Side-chain edits in an antibody Fv directed at an AsnC/Lrp ligand-binding domain

The target was the transcription regulator AsnC/Lrp ligand binding domain-containing protein from Thermococcus.

Target sequence, whose residues appear without a chain prefix: MKAFILLVTKGDNSEIMKSLNSFPCVLEAHRLYGDYDIIVKVKVQDIHELSKLKNKLLNESPALYAEVLIIEEG

Starting Fv, with heavy (HC) and light (LC) chains each numbered sequentially: VH: EVQLLESGGGLEQPGGSLRLSCVVSGFTIRKYKMNWVRQAPGKGLEWVAIIEKYTDETYHADSVKGRFTISRDDSKNTLFLQMNNLRAEDTAVYYCTTRRWDSDGSAYDFWGQGTLVTVSS VL: DIVMTQSPLSLPVSPGEPASISCRSTQSLLLNDLGDLDWYLQKPGQSPQLLIYLISDRASGVPDRFSGSGSGTYFTLKISRVEAEDFGVYYCVQNGQRSLTFGQGTKLEIK

Modelled complex:
Amino acid sequence: MKAFILLVTKGDNSEIMKSLNSFPCVLEAHRLYGDYDIIVKVKVQDIHELSKLKNKLLNESPALYAEVLIIEEG
Amino acid sequence: EVQLLESGGGLEQPGGSLRLSCVVSGFTIRKYKMNWVRQAPGKGLEWVAIIEKYTDETYHADSVKGRFTISRDDSKNTLFLQMNNLRAEDTAVYYCTTRRWDSDGSAYDFWGQGTLVTVSS
Amino acid sequence: DIVMTQSPLSLPVSPGEPASISCRSTQSLLLNDLGDLDWYLQKPGQSPQLLIYLISDRASGVPDRFSGSGSGTYFTLKISRVEAEDFGVYYCVQNGQRSLTFGQGTKLEIK
């Protein structure tokens, strides 16, 4: 299944962007202007693995909040 | 060793105020979301408030919104709950708690032993 | 607002028998602010202890007789063979990014 993860971060997010390149499930990652700071496109096996990925990203400083948008037709 | 130690509970009258403290050792509270959770005698667990890591952003349960304020003092590694306009239904044991996620995705919970607040007329 | 409803509220069980506790949410537990589904055990006079997180993952030191499953709005905790140390009150918890929501609790007690 595929999803977008929108992240809100505190301050400099270069460490999170660098960390994202180390995840095999990350298809692409981009910095944003606006209410969200990073968008990540991911491919994972199921919702459980998507939850683990979300929590791992939120454990990274400075990621504070994640919104997950599951891609229909996956 | 991680330890969370609540204090400041006691007996108060309706309309009164109390300030609870949770002194933390073994980790830096600024790095983790911190919660207050309460349990009325013989009843279940009820979430009260959360403070965001690294920021002063806070969220409160509707039952306490406008009366209770969660805060922290990073220099003392201490979490607070300011409780104003107390009601009988606020009678409970109050716990501070947090969850840490390690790098492999495992969760670890930390809970204090709780402090009792009694509100009676 | 999300509500977590447990069933049964009281579960008498003899040691060695299986047990099953259910938890239902009023909204699908998505990966956003509604968060993940956890299970806690609280023994008398103790703070709650984490058993299961992310629906099915066992916390460190939790025996494999405990298993969690479910999706959407319906979740189950199973104990394959109840041991003496398993009696107490079990809570399901919606672990959100900005809040927690507890079920009412299920008292697992000796039949």

Every structure and outcome described here was predicted by computation, and none was measured.

The first candidate, HC S103N/LC Q97E, ranked worse than the starting design. HC N103 kept the backbone hydrogen bond to K56. LC Q97 had lain against L58 and Y65 and hydrogen-bonded to the backbone of A66, whereas glutamate only grazed Y65. The salt bridge from LC D36 to K54 also disappeared. A carboxylate cannot donate a hydrogen bond as an amide can, which may have contributed.

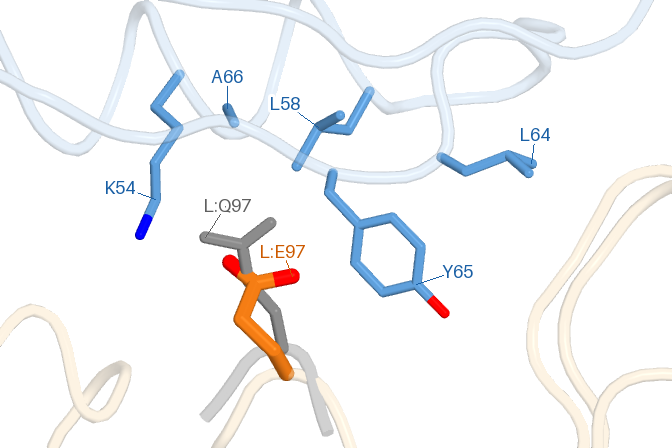
LC Q97E near L58, Y65 and A66, with the old side chain gray, the new one orange and target residues blue. Each close-up shows one of several predicted models, with close polar atoms joined by dashes; a bond that most other predictions lack is treated as absent in the text.

LC L54S was computed to be unfavorable. Serine gave up the leucine's packing against K52 and made hydrogen bonds with H48 and N55. Nearby light-chain residues gained contacts, but LC D36 again lost its bridge to K54. The new contacts apparently did not repay these losses, and the starting design remained the current lead.

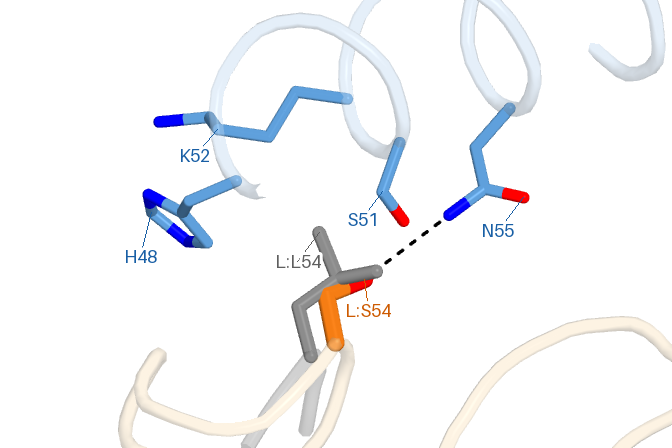
LC L54S beside H48, S51, K52 and N55.

With LC N32R/D33E/D57N, the modelled interface deteriorated. The first two positions, previously without steady contacts, engaged the target's strand: LC R32 formed a salt bridge with E67 and a backbone pairing with V68, and LC E33 hydrogen-bonded to Y65. However, LC N57 lost the aspartate's hydrogen bond to H48 and salt bridge to K52, and HC S103 released K56. These losses may have outweighed the gains.

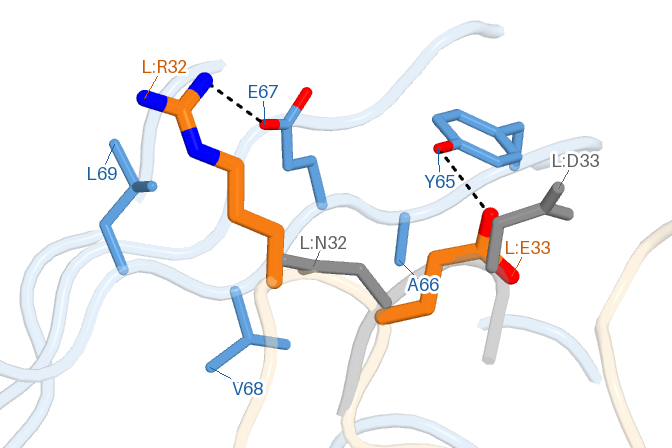
LC N32R/D33E along Y65 to L69, with the old binder overlaid on the new pose.

HC W101Y/LC D33N ranked better and became the current lead. Tyrosine preserved the tryptophan's packing against N55 and N59, and exchanged a backbone hydrogen bond to N59 for a hydrogen bond to N55. LC N33, unlike the aspartate, settled against E67 and hydrogen-bonded to Y65 and the backbone of A66 and V68. HC K33 also reached the backbone of L64. A neutral amide plausibly suited an exposed strand beside an acidic residue, although neither edit was tried alone.

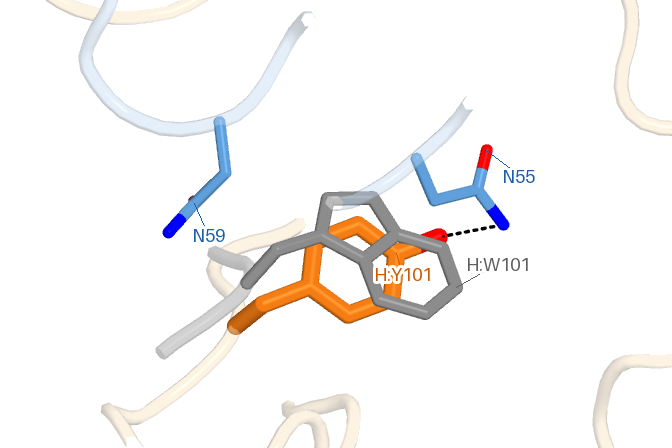
HC W101Y with N55 and N59.

The next candidate, LC Q97Y, ranked worse. The ring touched only Y65, abandoning the glutamine's contacts with L58 and A66, including the backbone hydrogen bond. HC K33 lost its bond to L64, and LC R98 left Y65. This single edit suggested that the site needed a slender, hydrogen-bonding side chain more than extra surface.

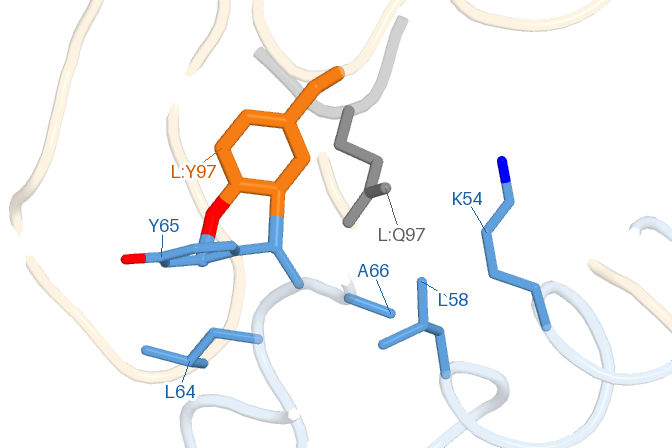
LC Q97Y among K54, L58, L64, Y65 and A66.

LC L34F/D57Y/R98K was computed to be strongly unfavorable. No reliable binding arrangement emerged, so the new contacts could not be read. The edits put rings in place of a leucine that had rested against L50 and V68 and the aspartate paired with H48 and K52, and replaced the arginine beside Y65. Their separate effects were unknown.

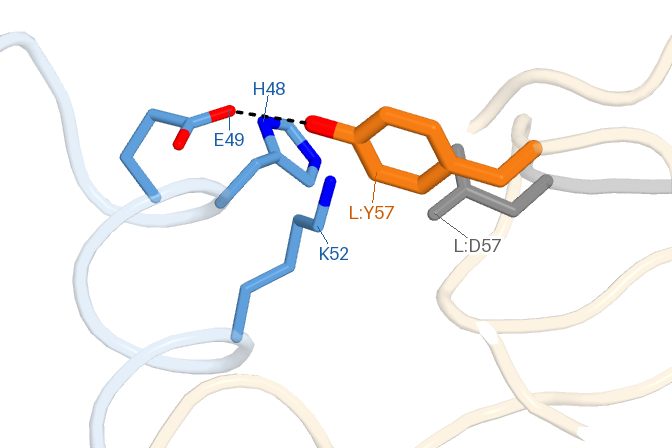
LC D57Y near H48, E49 and K52.

For HC Y101W/LC D36E/D57Y, the modelled interface deteriorated sharply, and the Fv could not be placed with confidence. Tryptophan had been accommodated at HC 101 in the starting design, so suspicion fell more on the light chain. There, one edit lengthened the aspartate serving K54 and N55, and the other removed the charge facing K52.

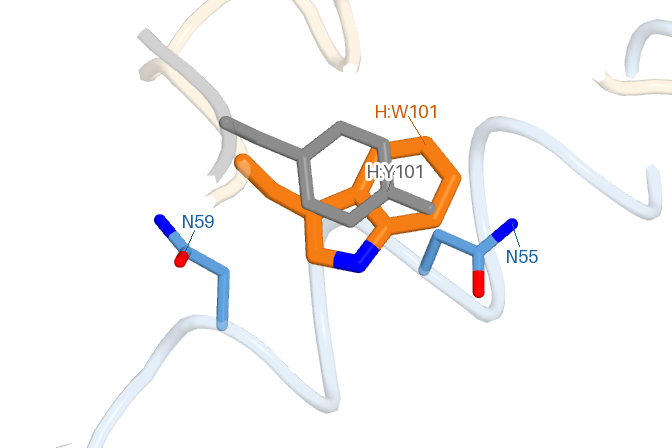
HC Y101W next to N55 and N59.

HC E52W/LC Q97T ranked far worse, with no dependable model of the complex. HC E52 had lain against L64, and LC Q97 against L58, Y65 and A66. Tryptophan may have crowded the first site, or threonine fallen short of the second, but no contacts were available to decide.

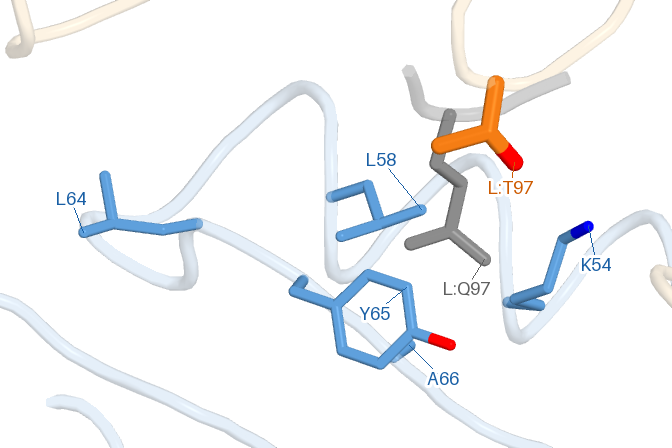
LC Q97T with L58, Y65 and A66 nearby.

LC L30I/R98F left the ranking essentially unchanged, and the current lead was retained. Isoleucine touched I47 as leucine had, and phenylalanine took the arginine's place against Y65. Both exchanges preserved existing packing without adding a partner.

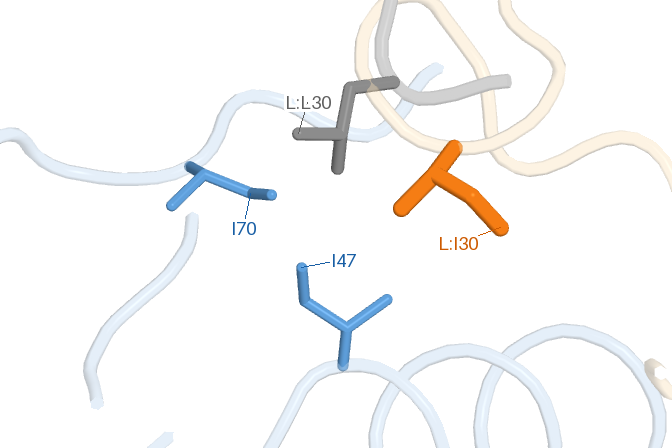
LC L30I beside I47 and I70.

HC Y32F/LC D57N was computed to be highly unfavorable. Either ring at HC 32 only brushed the target. LC N57 again lost the bonds to H48 and K52, while LC L54 came away from K52 and LC N33 lost its hydrogen bond to V68. Removing the acid opposite K52 was the likelier cause, as it seemed to loosen neighboring contacts too.

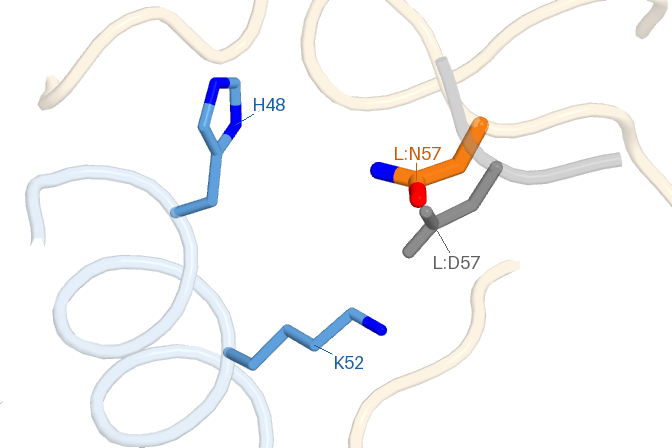
LC D57N facing H48 and K52.

HC Y54D/Y101W/LC Q97P ranked much worse. HC D54 traded the tyrosine's packing against K10 and P62 for a backbone hydrogen bond to K10, and HC W101 resumed its original contacts. Proline, which has no side-chain amide, kept only Y65 among the glutamine's partners. HC K33 and HC E52 both lost L64, and HC R30 approached the like-charged K10. The damage was too widespread to assign to one edit.

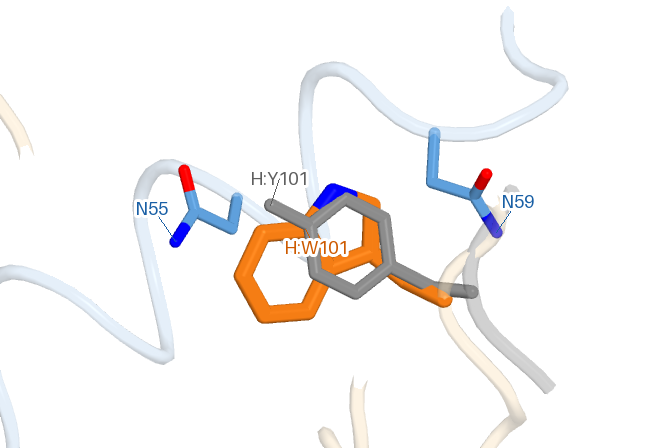
HC Y101W against N55 and N59.

With HC R100F/Y101F/LC D36N, the modelled interface deteriorated severely, and its geometry became too uncertain to interpret. HC R100 had made no steady target contact. The other edits removed the hydroxyl available to N55 and the charge paired with K54, either of which could have weakened recognition of that helix.

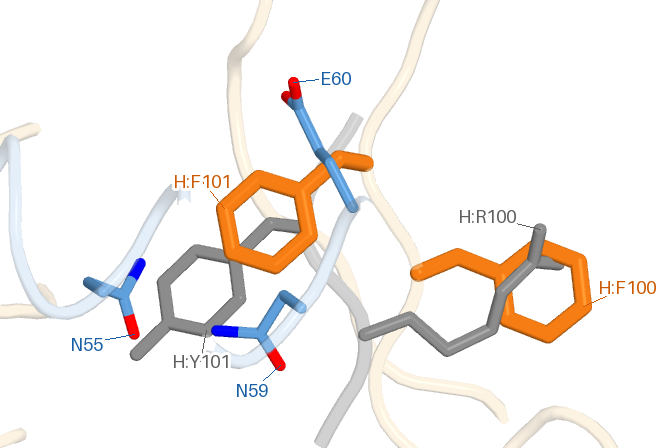
HC R100F/Y101F near N55, N59 and E60.

HC K33R/E52Q/Y54D was computed to be favorable and became the current lead. The lysine had bonded to the backbone of L64; arginine, with its broad array of donors, also reached the backbone of L58 and A63. HC Q52 retained the packing against L64 and added a hydrogen bond to its backbone. HC D54 again bonded to K10 through backbone, and HC T55 shifted from K10 to L64. The gain probably reflected better recognition of exposed main chain, though the edits could not be credited separately.

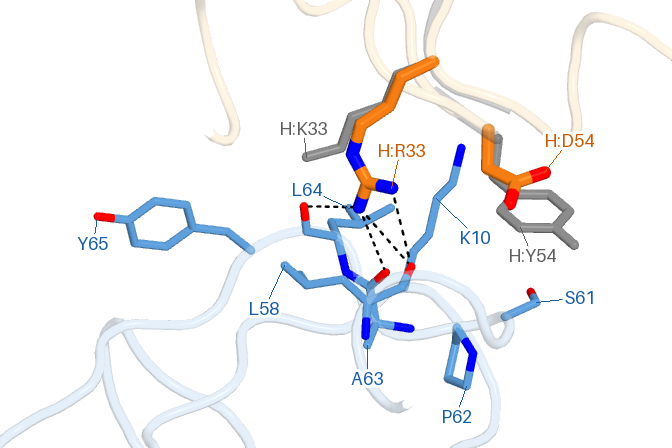
HC K33R/Y54D with K10, L58 and the stretch from S61 to Y65.

On adding HC Y32N, the modelled interface improved, and this candidate was carried forward as the current lead. The tyrosine had only skimmed N59, and asparagine made no steady target contact. Direct contacts therefore did not explain the benefit.

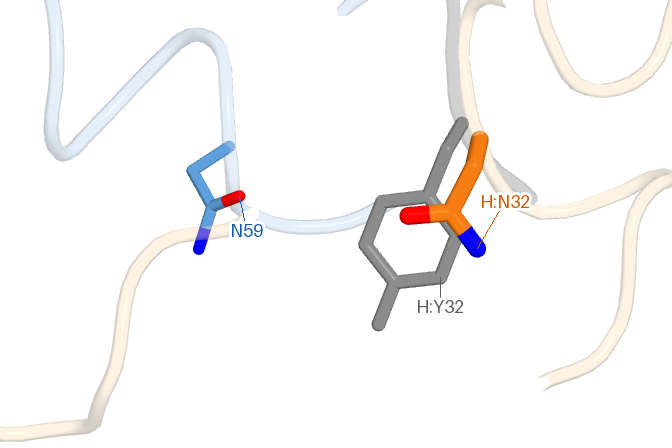
HC Y32N in the vicinity of N59.

LC R98F, now tried alone, ranked worse. Phenylalanine still lay against Y65, and LC N33 and LC L34 gained contacts, but HC Q52 and HC E57 lost their hydrogen bonds to Y65. The same edit had been part of a neutral pair earlier, so its cost may have depended on the polar network now surrounding that tyrosine.

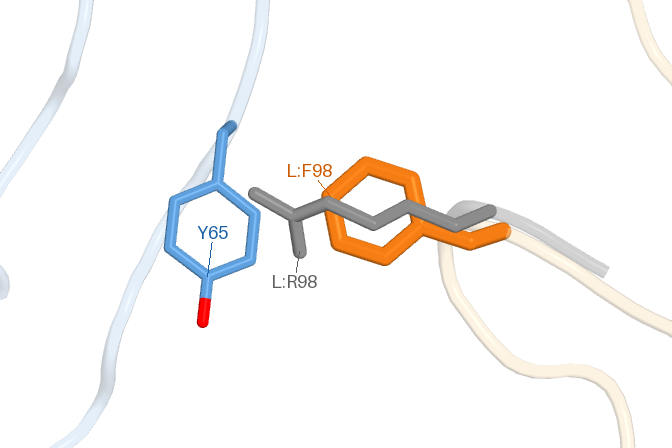
LC R98F beside Y65.

HC T55Y/D102H/G105D was computed to be unfavorable. HC Y55 added K10 to the threonine's contact with L64, HC D105 formed a new salt bridge to K56, and HC 102 stayed clear of the target. HC Y101, however, lost its packing against N55. Replacing a flexible glycine may have disturbed that loop, but this edit was not isolated.

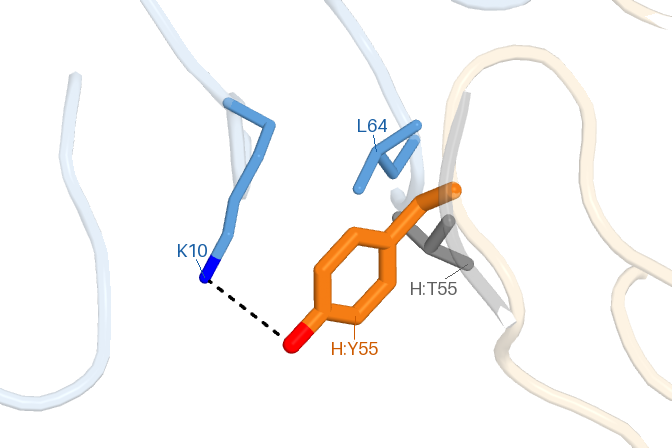
HC T55Y with K10 and L64.

The best design overall carried HC Y32N/K33R/E52Q/Y54D/W101Y and LC D33N. It ranked far better than the start, and its interface was predicted with confidence.

Its sequence was: VH: EVQLLESGGGLEQPGGSLRLSCVVSGFTIRKNRMNWVRQAPGKGLEWVAIIQKDTDETYHADSVKGRFTISRDDSKNTLFLQMNNLRAEDTAVYYCTTRRYDSDGSAYDFWGQGTLVTVSS VL: DIVMTQSPLSLPVSPGEPASISCRSTQSLLLNNLGDLDWYLQKPGQSPQLLIYLISDRASGVPDRFSGSGSGTYFTLKISRVEAEDFGVYYCVQNGQRSLTFGQGTKLEIK

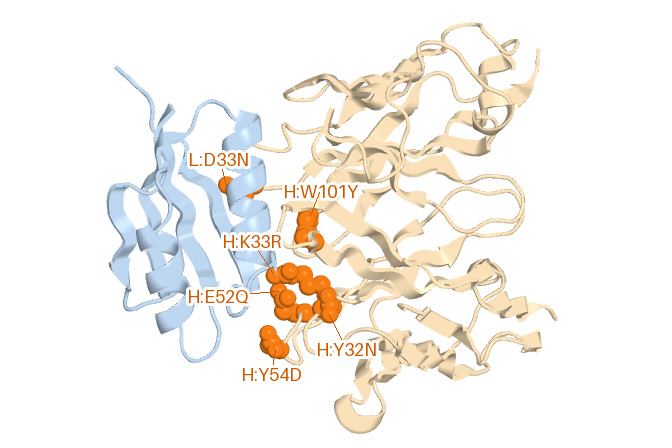
The final complex, with the target pale blue, the binder pale orange and side chains differing from the start as orange spheres.

Taken together, the predictions favored hydrogen bonds to the target's exposed backbone from L58 to V68. Arginine at HC 33 and glutamine at HC 52 served the region around L64, alongside lysine at HC 53. Glutamine at LC 97 engaged A66, and asparagine at LC 33 engaged V68. Y65 was best accommodated by polar neighbors: HC Q52, HC E57, HC Y59 and LC R98.

On the helical side, the predictions favored aspartate at LC 36 for K54 and N55, aspartate at LC 57 near H48 and K52, leucine at LC 54, an aliphatic residue at LC 30 against I47, and tyrosine at HC 101 over N55 and N59. Asparagine was preferred to tyrosine at HC 32, for reasons the contacts left open.

The predictions argued against replacing LC Q97 or shrinking LC L54 to serine. Every candidate that altered LC D36 or LC D57 also ranked worse, though always with other edits present. New aromatic rings or peripheral salt bridges brought no predicted benefit when established contacts were lost along with them.